# Designing an antibody against bacterial ribosomal protein bL9

This site on the large ribosomal subunit protein bL9 mixes acidic and basic side chains with a few nonpolar ones. A charge on the binder that attracts one target residue can therefore repel its neighbor.

Target sequence: MKVILLKDVPSLGKKGDIKDVAEGHAVNFLFPENAAVQATESALAKLKEEKLTAVRKENKAAKAARESAKKLDGFELLMKVKVNDKGGLYGSIGEKEIFAELKKAKFDLTGAKIANKEPIKELGKHELTVEFSGGYEAGVIVELES

Starting antibody Fv: VH: QVQLQQSGADLVRPGASVKLSCTASGFTITDDVLHWVKQRPEQGLEWIGRIYPARGSTKYAPKFQDKATLTADTSSNTAYLQLSSLTSEDTAVYYCGRFDSEPSWGQGTTLTVSS VL: DIVMTQSQKLMSTSVGDRVSITCKASQIVRYKLAWYQQKPGQSPKPLIYLGDDRDTGVPDRFTGSGSGTDFTLTINNVQSDDLADYFCLQNKRSPFTFGAGTKLELK

Structure prediction before any mutation:
Amino acid sequence: MKVILLKDVPSLGKKGDIKDVAEGHAVNFLFPENAAVQATESALAKLKEEKLTAVRKENKAAKAARESAKKLDGFELLMKVKVNDKGGLYGSIGEKEIFAELKKAKFDLTGAKIANKEPIKELGKHELTVEFSGGYEAGVIVELES
Amino acid sequence: QVQLQQSGADLVRPGASVKLSCTASGFTITDDVLHWVKQRPEQGLEWIGRIYPARGSTKYAPKFQDKATLTADTSSNTAYLQLSSLTSEDTAVYYCGRFDSEPSWGQGTTLTVSS
Amino acid sequence: DIVMTQSQKLMSTSVGDRVSITCKASQIVRYKLAWYQQKPGQSPKPLIYLGDDRDTGVPDRFTGSGSGTDFTLTINNVQSDDLADYFCLQNKRSPFTFGAGTKLELK
């Protein structure tokens, strides 16, 4: 009997594989554990449609991430901050503060994170890498002034 | 109808200074970043610097740091490139332009430095 | 400084051909790569910006591709009007730098 695997099954296959197995193994082991379903024509059509939908969604998300990275890349963000008597920051500037300012500037940061999360602790220009889904990156220059 | 109109050709002596102009129409220079580029046949295109009039900031390539001064007059919608202590190496065509979305370049100004 | 290398100084082609002009950056520039066309006595004309975005009025037979360090300007169905110099610009990191150019001529 042919089955569609719902999860990785050792010695048998990976999630989404179509395998030919003994009926007793399917009925007594795979189906009760939700490890597979019978590969009826209806089940195969549903699996194909689900795979196509997932691929289309992933492609759309990757395209959006690329466009967001291209728009952000090279942006110079000016931030005015308060400093103590020695010229040091009262607090450090991290991802939360930087993304708040970038959102005010109307950038789409969906799924984005800063690659190096070390907080900025001094004035001047700091170059950061913002990572988007799909492996796309943008370089942002954050300039801290008093 | 975005346009960058540059000043006419100029002939100057070594040691002098010159101020080249770039007047924008179809957009306001405070909405954008303006770049200046030098072109010589043997050395190709060289970026001189940029001015961001809205922020009052300039940036220069290191080789032009002591040669070029970028300014802008927002009331006349005009950017300026001043070149000082002219030598024969400053003989070139100079362009002003915008780079990113909606890129555009002026027609160029030919500067000749000759004794 | 980021060095922009156009290894092909001169390319000969025929009307209707497909031509690929390459530009290699010495450091990663990601998307901040533009392509320009220049004819004798004229200012540079923008073709491609941000790596692959076509400027207004540029025919779709001009395409930009690549990211990171390796970039290509492709001209499909070359026309006689495409006879010009082509050069890249990186505007990722100051000082911004240009390739030395590739001259396209017809056979």
């Amino acid at each position: 009997m042919k089955v569609i695997l719902l999860k990785d099954v050792p010695s048998l296959g990976k999630k989404g594989d179509i395998k030919d197995v003994a009926e007793g193994h399917a009925v007594n082991f795979l189906f009760p554990e939700n490890a597979a379903v019978q590969a009826t024509e209806s089940a195969l059509a549903k699996l194909k449609e689900e795979k196509l939908t997932a691929v289309r969604k992933e492609n759309k998300a990757a395209k959006a991430a690329r466009e967001s990275a291209k728009k952000l890349d090279g942006f110079e963000l000016l931030m005015k901050v308060k400093v103590n008597d020695k010229g040091g920051l009262y607090g450090s500037i991290g991802e939360k503060e930087i993304f708040a300012e970038l959102k005010k500037a109307k950038f789409d940061l969906t799924g984005a994170k800063i690659a190096n999360k070390e907080p900025i602790k001094e004035l001047g220009k700091h170059e950061l890498t913002v990572e988007f889904s799909g492996g796309y990156e943008a370089g942002v220059i954050v300039e801290l002034e008093s | 109808q975005v346009q960058l109109q540059q000043s006419g050709a100029d002939l100057v002596r070594p040691g002098a200074s010159v101020k080249l102009s770039c007047t924008a129409s179809g957009f306001t220079i405070t909405d954008d970043v303006l770049h200046w580029v030098k072109q010589r046949p043997e050395q190709g295109l060289e970026w001189i610097g940029r001015i961001y009039p809205a922020r009052g900031s300039t940036k220069y390539a290191p080789k032009f740091q002591d040669k070029a001064t970028l300014t802008a007059d927002t009331s006349s919608n005009t950017a300026y490139l001043q070149l000082s202590s002219l030598t024969s190496e400053d003989t070139a065509v100079y362009y002003c332009g915008r780079f990113d979305s909606e890129p555009s370049w002026g027609q160029g100004t030919t500067l000749t430095v000759s004794s | 400084d980021i060095v922009m290398t156009q290894s092909q100084k001169l390319m000969s082609t025929s009307v209707g051909d497909r031509v690929s002009i390459t530009c290699k950056a010495s450091q990663i520039v990601r998307y901040k790569l533009a392509w320009y066309q220049q004819k004798p006595g004229q200012s540079p004309k923008p073709l491609i910006y941000l790596g692959d975005d076509r400027d207004t009025g540029v025919p779709d037979r001009f395409t930009g591709s690549g990211s990171g360090t390796d970039f290509t300007l492709t001209i499909n169905n070359v026309q006689s009007d495409d006879l010009a110099d082509y050069f890249c610009l990186q505007n990722k990191r100051s000082p911004f730098t240009f390739g030395a150019g590739t001259k396209l001529e017809l056979k």

Binder residues are marked heavy or light and numbered sequentially along each chain; unmarked residues belong to the target. Every structure and effect here comes from computational prediction, not measurement. Each round is compared with the incumbent, the best design so far.

## Round 1: heavy R to F at position 55, light D to R at position 53

Problem: What do an aromatic ring in CDR-H2 and a charge reversal in CDR-L2 do?

Solution: Predicted affinity falls, and the starting design stays. Heavy R55 only grazes L78, while light D53 forms a salt bridge with K70. Reversing that charge may be costly, but the variant cannot be placed reliably and neither substitution is isolated.

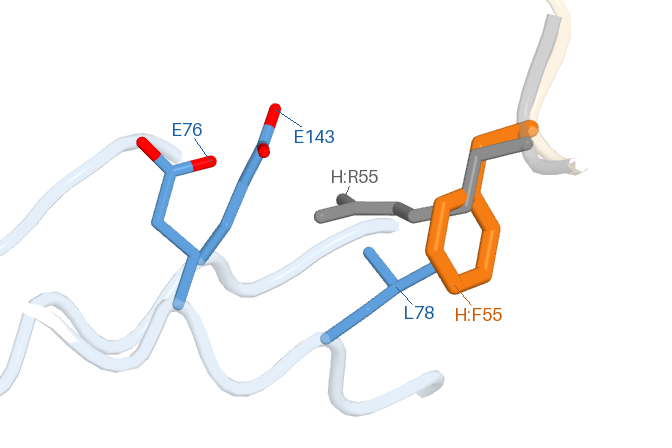
Heavy R to F at position 55, overlaid on the earlier pose, with the old side chain gray, the new orange, and target E76, L78 and E143 blue. Each close-up shows one of several predicted models, with close polar atoms joined by dashes; the discussion ignores those that don't recur across predictions.

## Round 2: light L to F at position 50

Problem: How does a ring compare with leucine in CDR-L2?

Solution: It is predicted to weaken binding and is dropped. Light L50 rests against K70. The variant has no dependable pose, so contacts cannot explain the loss.

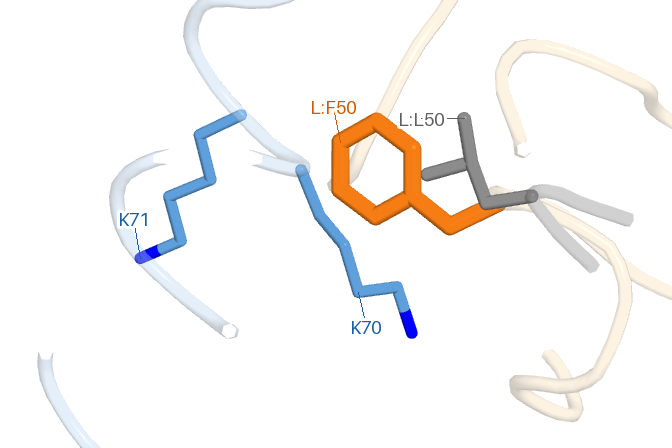
Light L to F at position 50, with target K70 and K71.

## Round 3: heavy R to L at position 55, light Y to L at position 31

Problem: What happens with leucine in both CDR-H2 and CDR-L1?

Solution: Predicted affinity falls, so the incumbent stands. Heavy R55 has little contact to lose, but light Y31 lies against A69, K70 and D73 and hydrogen bonds to the E137 backbone. A leucine side chain cannot make that bond, which may matter, though the variant's placement is uncertain.

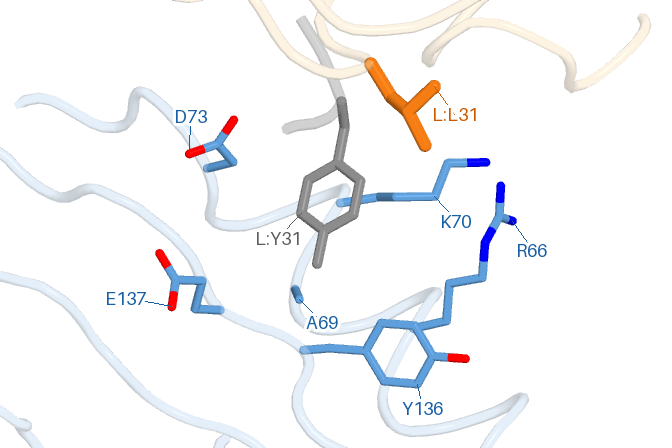
Light Y to L at position 31, with target A69, K70, D73 and E137.

## Round 4: heavy R to L at position 55

Problem: What does the CDR-H2 leucine do alone?

Solution: Predicted affinity rises, giving a new incumbent. Where arginine skims L78, leucine packs against A105. Heavy Y52 gains packing with F75 and a hydrogen bond to the A105 backbone, and heavy R50 bonds to the E76 backbone. Leucine probably helps seat the loop on this nonpolar patch. The result also implicates the loss of light Y31 in round 3.

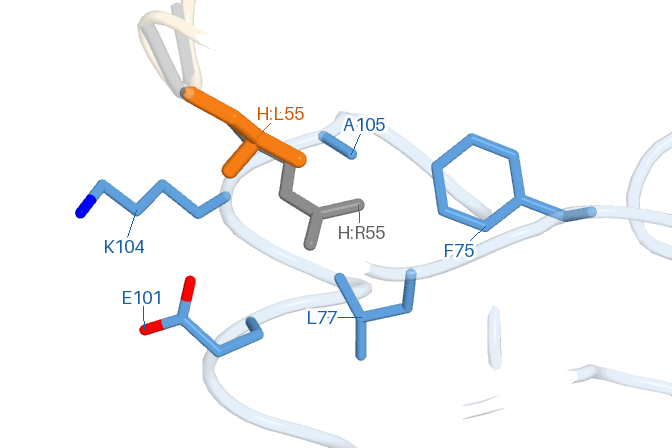
Heavy R to L at position 55, the old binder overlaid on the new pose, with target F75, K104 and A105.

## Round 5: heavy K to F at position 59, light S to Y at position 94

Problem: How do aromatic side chains fare at these CDR-H2 and CDR-L3 positions?

Solution: They are predicted to weaken binding greatly, and neither is kept. Heavy K59, though near the positive K125, forms a salt bridge with E76, which also hydrogen bonds to light S94. Bulky rings may disrupt this polar cluster, but no trustworthy pose shows how.

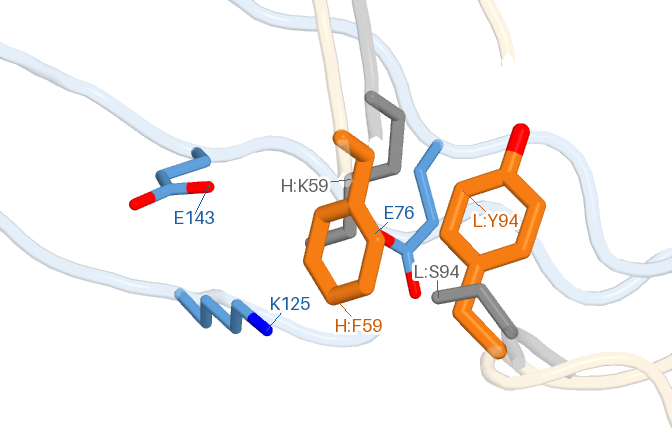
Heavy K to F at position 59 and light S to Y at position 94, with target E76, K125 and E143.

## Round 6: heavy A to V at position 54, light K to R at position 92

Problem: What follows from conservative substitutions in CDR-H2 and CDR-L3?

Solution: The pair is predicted to strengthen binding and is carried forward. Heavy V54 packs against K104, which alanine scarcely reaches. Light R92 keeps the lysine's packing and salt bridge with D73, while heavy S101 loses a hydrogen bond to K71. Added nonpolar contact may help, but neither substitution can be credited alone.

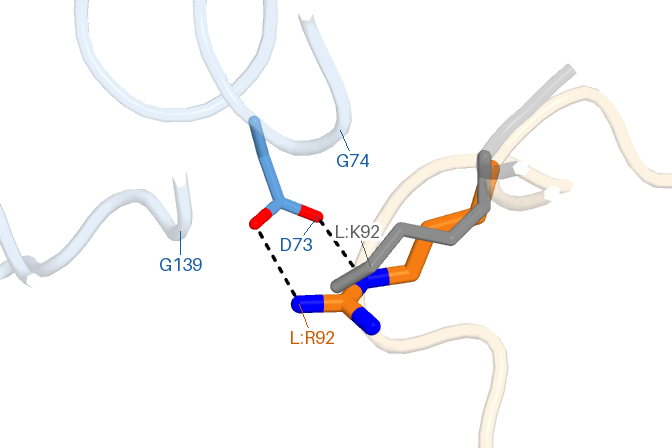
Light K to R at position 92, with target D73, G74 and G139.

## Round 7: heavy R to K at position 50, heavy S to N at position 101

Problem: Do exchanges that preserve charge in CDR-H2 and CDR-H3 matter?

Solution: Predicted affinity rises, and both join the incumbent. The old side chains only brush their partners, whereas heavy K50 forms a salt bridge with E76 and heavy N101 hydrogen bonds to K71. Better placement of either polar group could explain the gain.

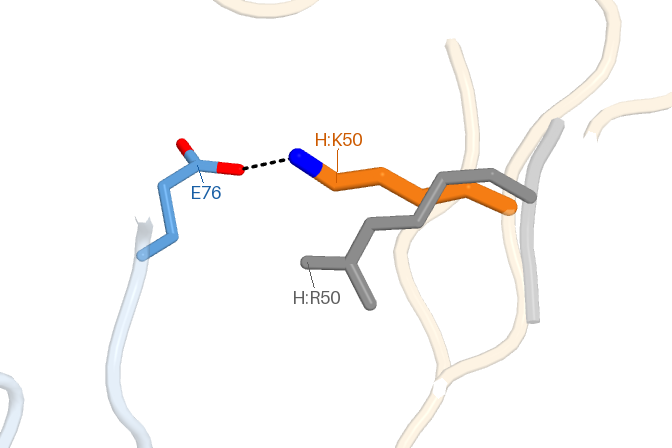
Heavy R to K at position 50, with target E76.

## Round 8: light D to Y at position 53

Problem: What comes of trading a CDR-L2 acid for tyrosine?

Solution: Predicted affinity falls, so aspartate stays. Light D53 pairs with K70 but lies near the negative E67. Tyrosine packs against both, which apparently does not repay the lost salt bridge, even with less repulsion.

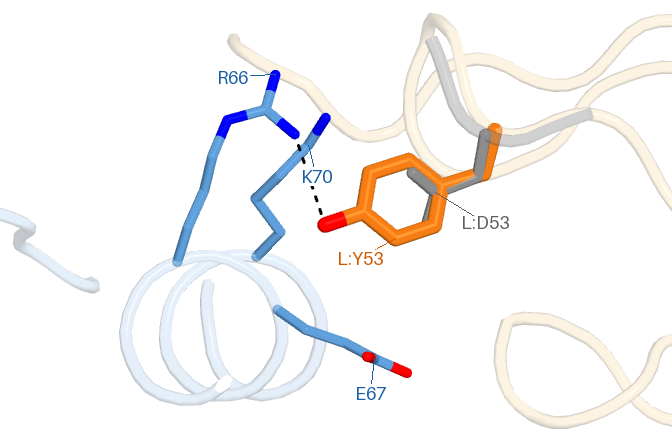
Light D to Y at position 53, with target R66, E67 and K70.

## Round 9: light L to D at position 50

Problem: What does an extra acid in CDR-L2 do?

Solution: Predicted affinity falls sharply, and leucine remains. Light L50 packs against K70 and K71. Aspartate keeps the packing and backbone hydrogen bond with K70 but loses K71. Hydrogen bonds from heavy N101 to K71 and from light K32 to the K71 and D73 backbones also disappear, although heavy N101 gains packing with K71 and heavy K59 pairs with E143. Covering the lysines' carbon chains may matter more here than matching their charge.

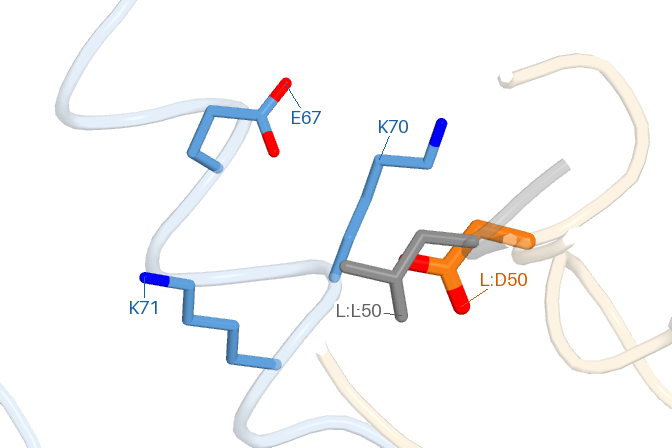
Light L to D at position 50, with target E67, K70 and K71.

## Round 10: light L to Q at position 50, light R to S at position 92

Problem: How do neutral polar residues fare in CDR-L2 and CDR-L3?

Solution: Together they are predicted to weaken binding severely and are discarded. Light Q50 loses packing with K71, and light S92 offers D73 a hydrogen bond in place of packing and a salt bridge. Heavy V54, heavy N101 and light K32 also lose contacts, though light R30 pairs with E137. Either substitution could be responsible.

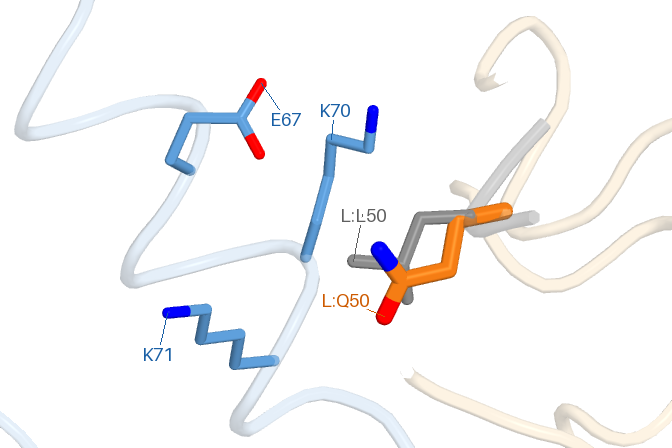
Light L to Q at position 50, with target E67, K70 and K71.

## Round 11: heavy K to Q at position 59

Problem: What happens when this CDR-H2 charge becomes an amide?

Solution: Predicted affinity is about unchanged, and the incumbent stays. The salt bridge to E76 becomes a hydrogen bond, and heavy K50 and light S94 lose their bonds to E76. Relief of repulsion from K125 may offset these losses.

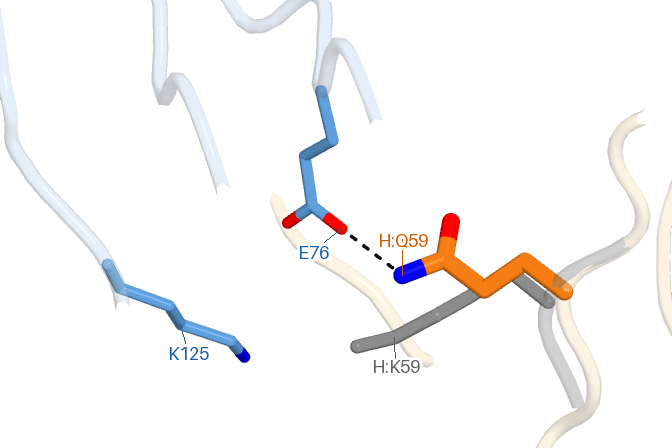
Heavy K to Q at position 59, with target E76 and K125.

## Round 12: light K to E at position 32

Problem: What does a charge reversal in CDR-L1 do?

Solution: Predicted affinity falls steeply, so lysine is retained. Light K32 hydrogen bonds to the backbones of K70, K71 and D73 and packs against K71 and D73. Glutamate cannot donate such bonds and may repel D73, an inference made without a reliable pose.

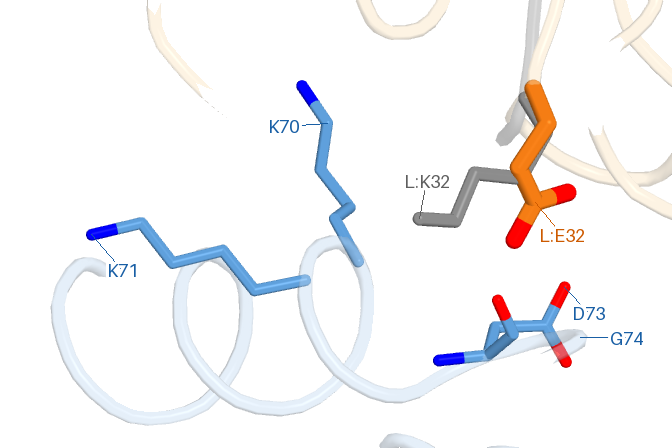
Light K to E at position 32, with target K70, K71, D73 and G74.

## Round 13: heavy Y to M at position 52, light L to W at position 50

Problem: What if CDR-H2 loses an aromatic residue and CDR-L2 gains one?

Solution: Predicted affinity holds roughly level, and neither is adopted. Heavy M52 keeps contact with F75 and adds A105; light W50 keeps K70 and K71 and adds E67. Light D53 also pairs with R66. Lost polar bonds, including heavy K50 to E76 and heavy N101 to K71, may cancel these gains.

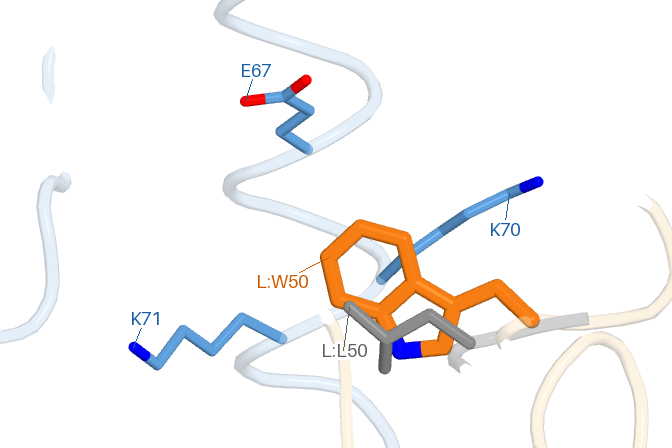
Light L to W at position 50, with target E67, K70 and K71.

## Round 14: light D to V at position 52, light D to N at position 53

Problem: What follows from neutralizing these CDR-L2 acids?

Solution: The change is predicted to weaken binding and is set aside. Light D52 forms salt bridges with R66 and K70, and light D53 with K70. Valine hardly reaches K70, while asparagine hydrogen bonds to E67 and K70. The bridges seem to outweigh repulsion from E67.

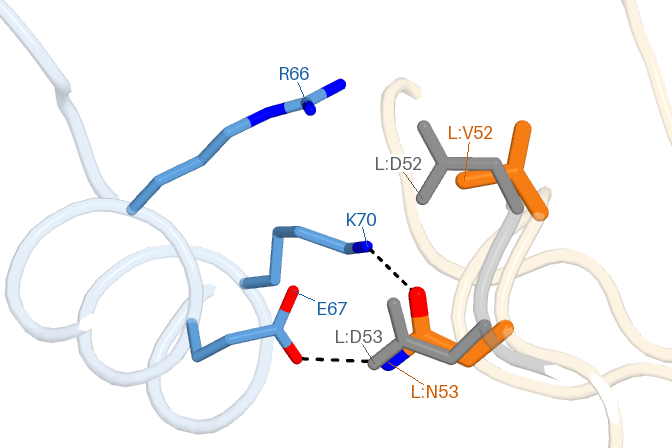
Light D to V at position 52 and D to N at position 53, with target R66, E67 and K70.

## The final design

The best design is the incumbent from round 7, carrying heavy K50, V54, L55 and N101 and light R92. Its predicted affinity is far above that of the start, and its modelled interface is moderately confident.

Final sequence: VH: QVQLQQSGADLVRPGASVKLSCTASGFTITDDVLHWVKQRPEQGLEWIGKIYPVLGSTKYAPKFQDKATLTADTSSNTAYLQLSSLTSEDTAVYYCGRFDNEPSWGQGTTLTVSS VL: DIVMTQSQKLMSTSVGDRVSITCKASQIVRYKLAWYQQKPGQSPKPLIYLGDDRDTGVPDRFTGSGSGTDFTLTINNVQSDDLADYFCLQNRRSPFTFGAGTKLELK

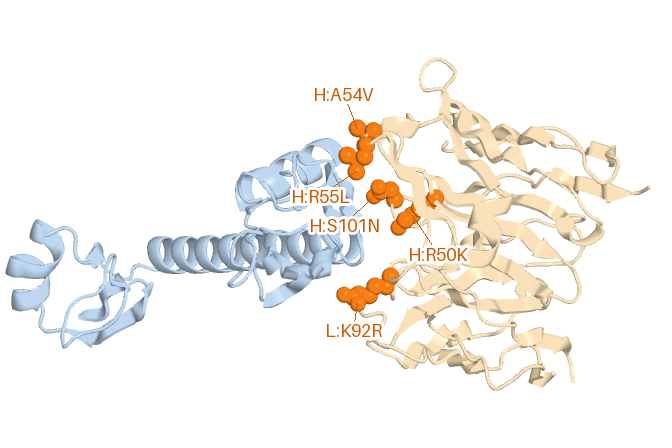
The final complex, with the target pale blue, the binder pale orange and side chains changed from the start as orange spheres.

## What this target wants

Around K70, K71 and D73, the predictions favor tyrosine at light 31, a backbone-bonding lysine at light 32, leucine at light 50 and acids at light 52 and 53. Near F75, K104 and A105, they favor leucine at heavy 55. Heavy V54 with light R92, and heavy K50 with heavy N101, are supported only as pairs. E76 appears to prefer polar partners, though heavy 59 need not be charged.

The predictions disfavor an acid at light 32, removing the CDR-L2 acids, and rings at heavy 59 and light 94 together. At light 50, aspartate and phenylalanine both fall short, as does glutamine in combination, while tryptophan breaks even alongside heavy M52, so size or hydrophobicity alone is no guide there.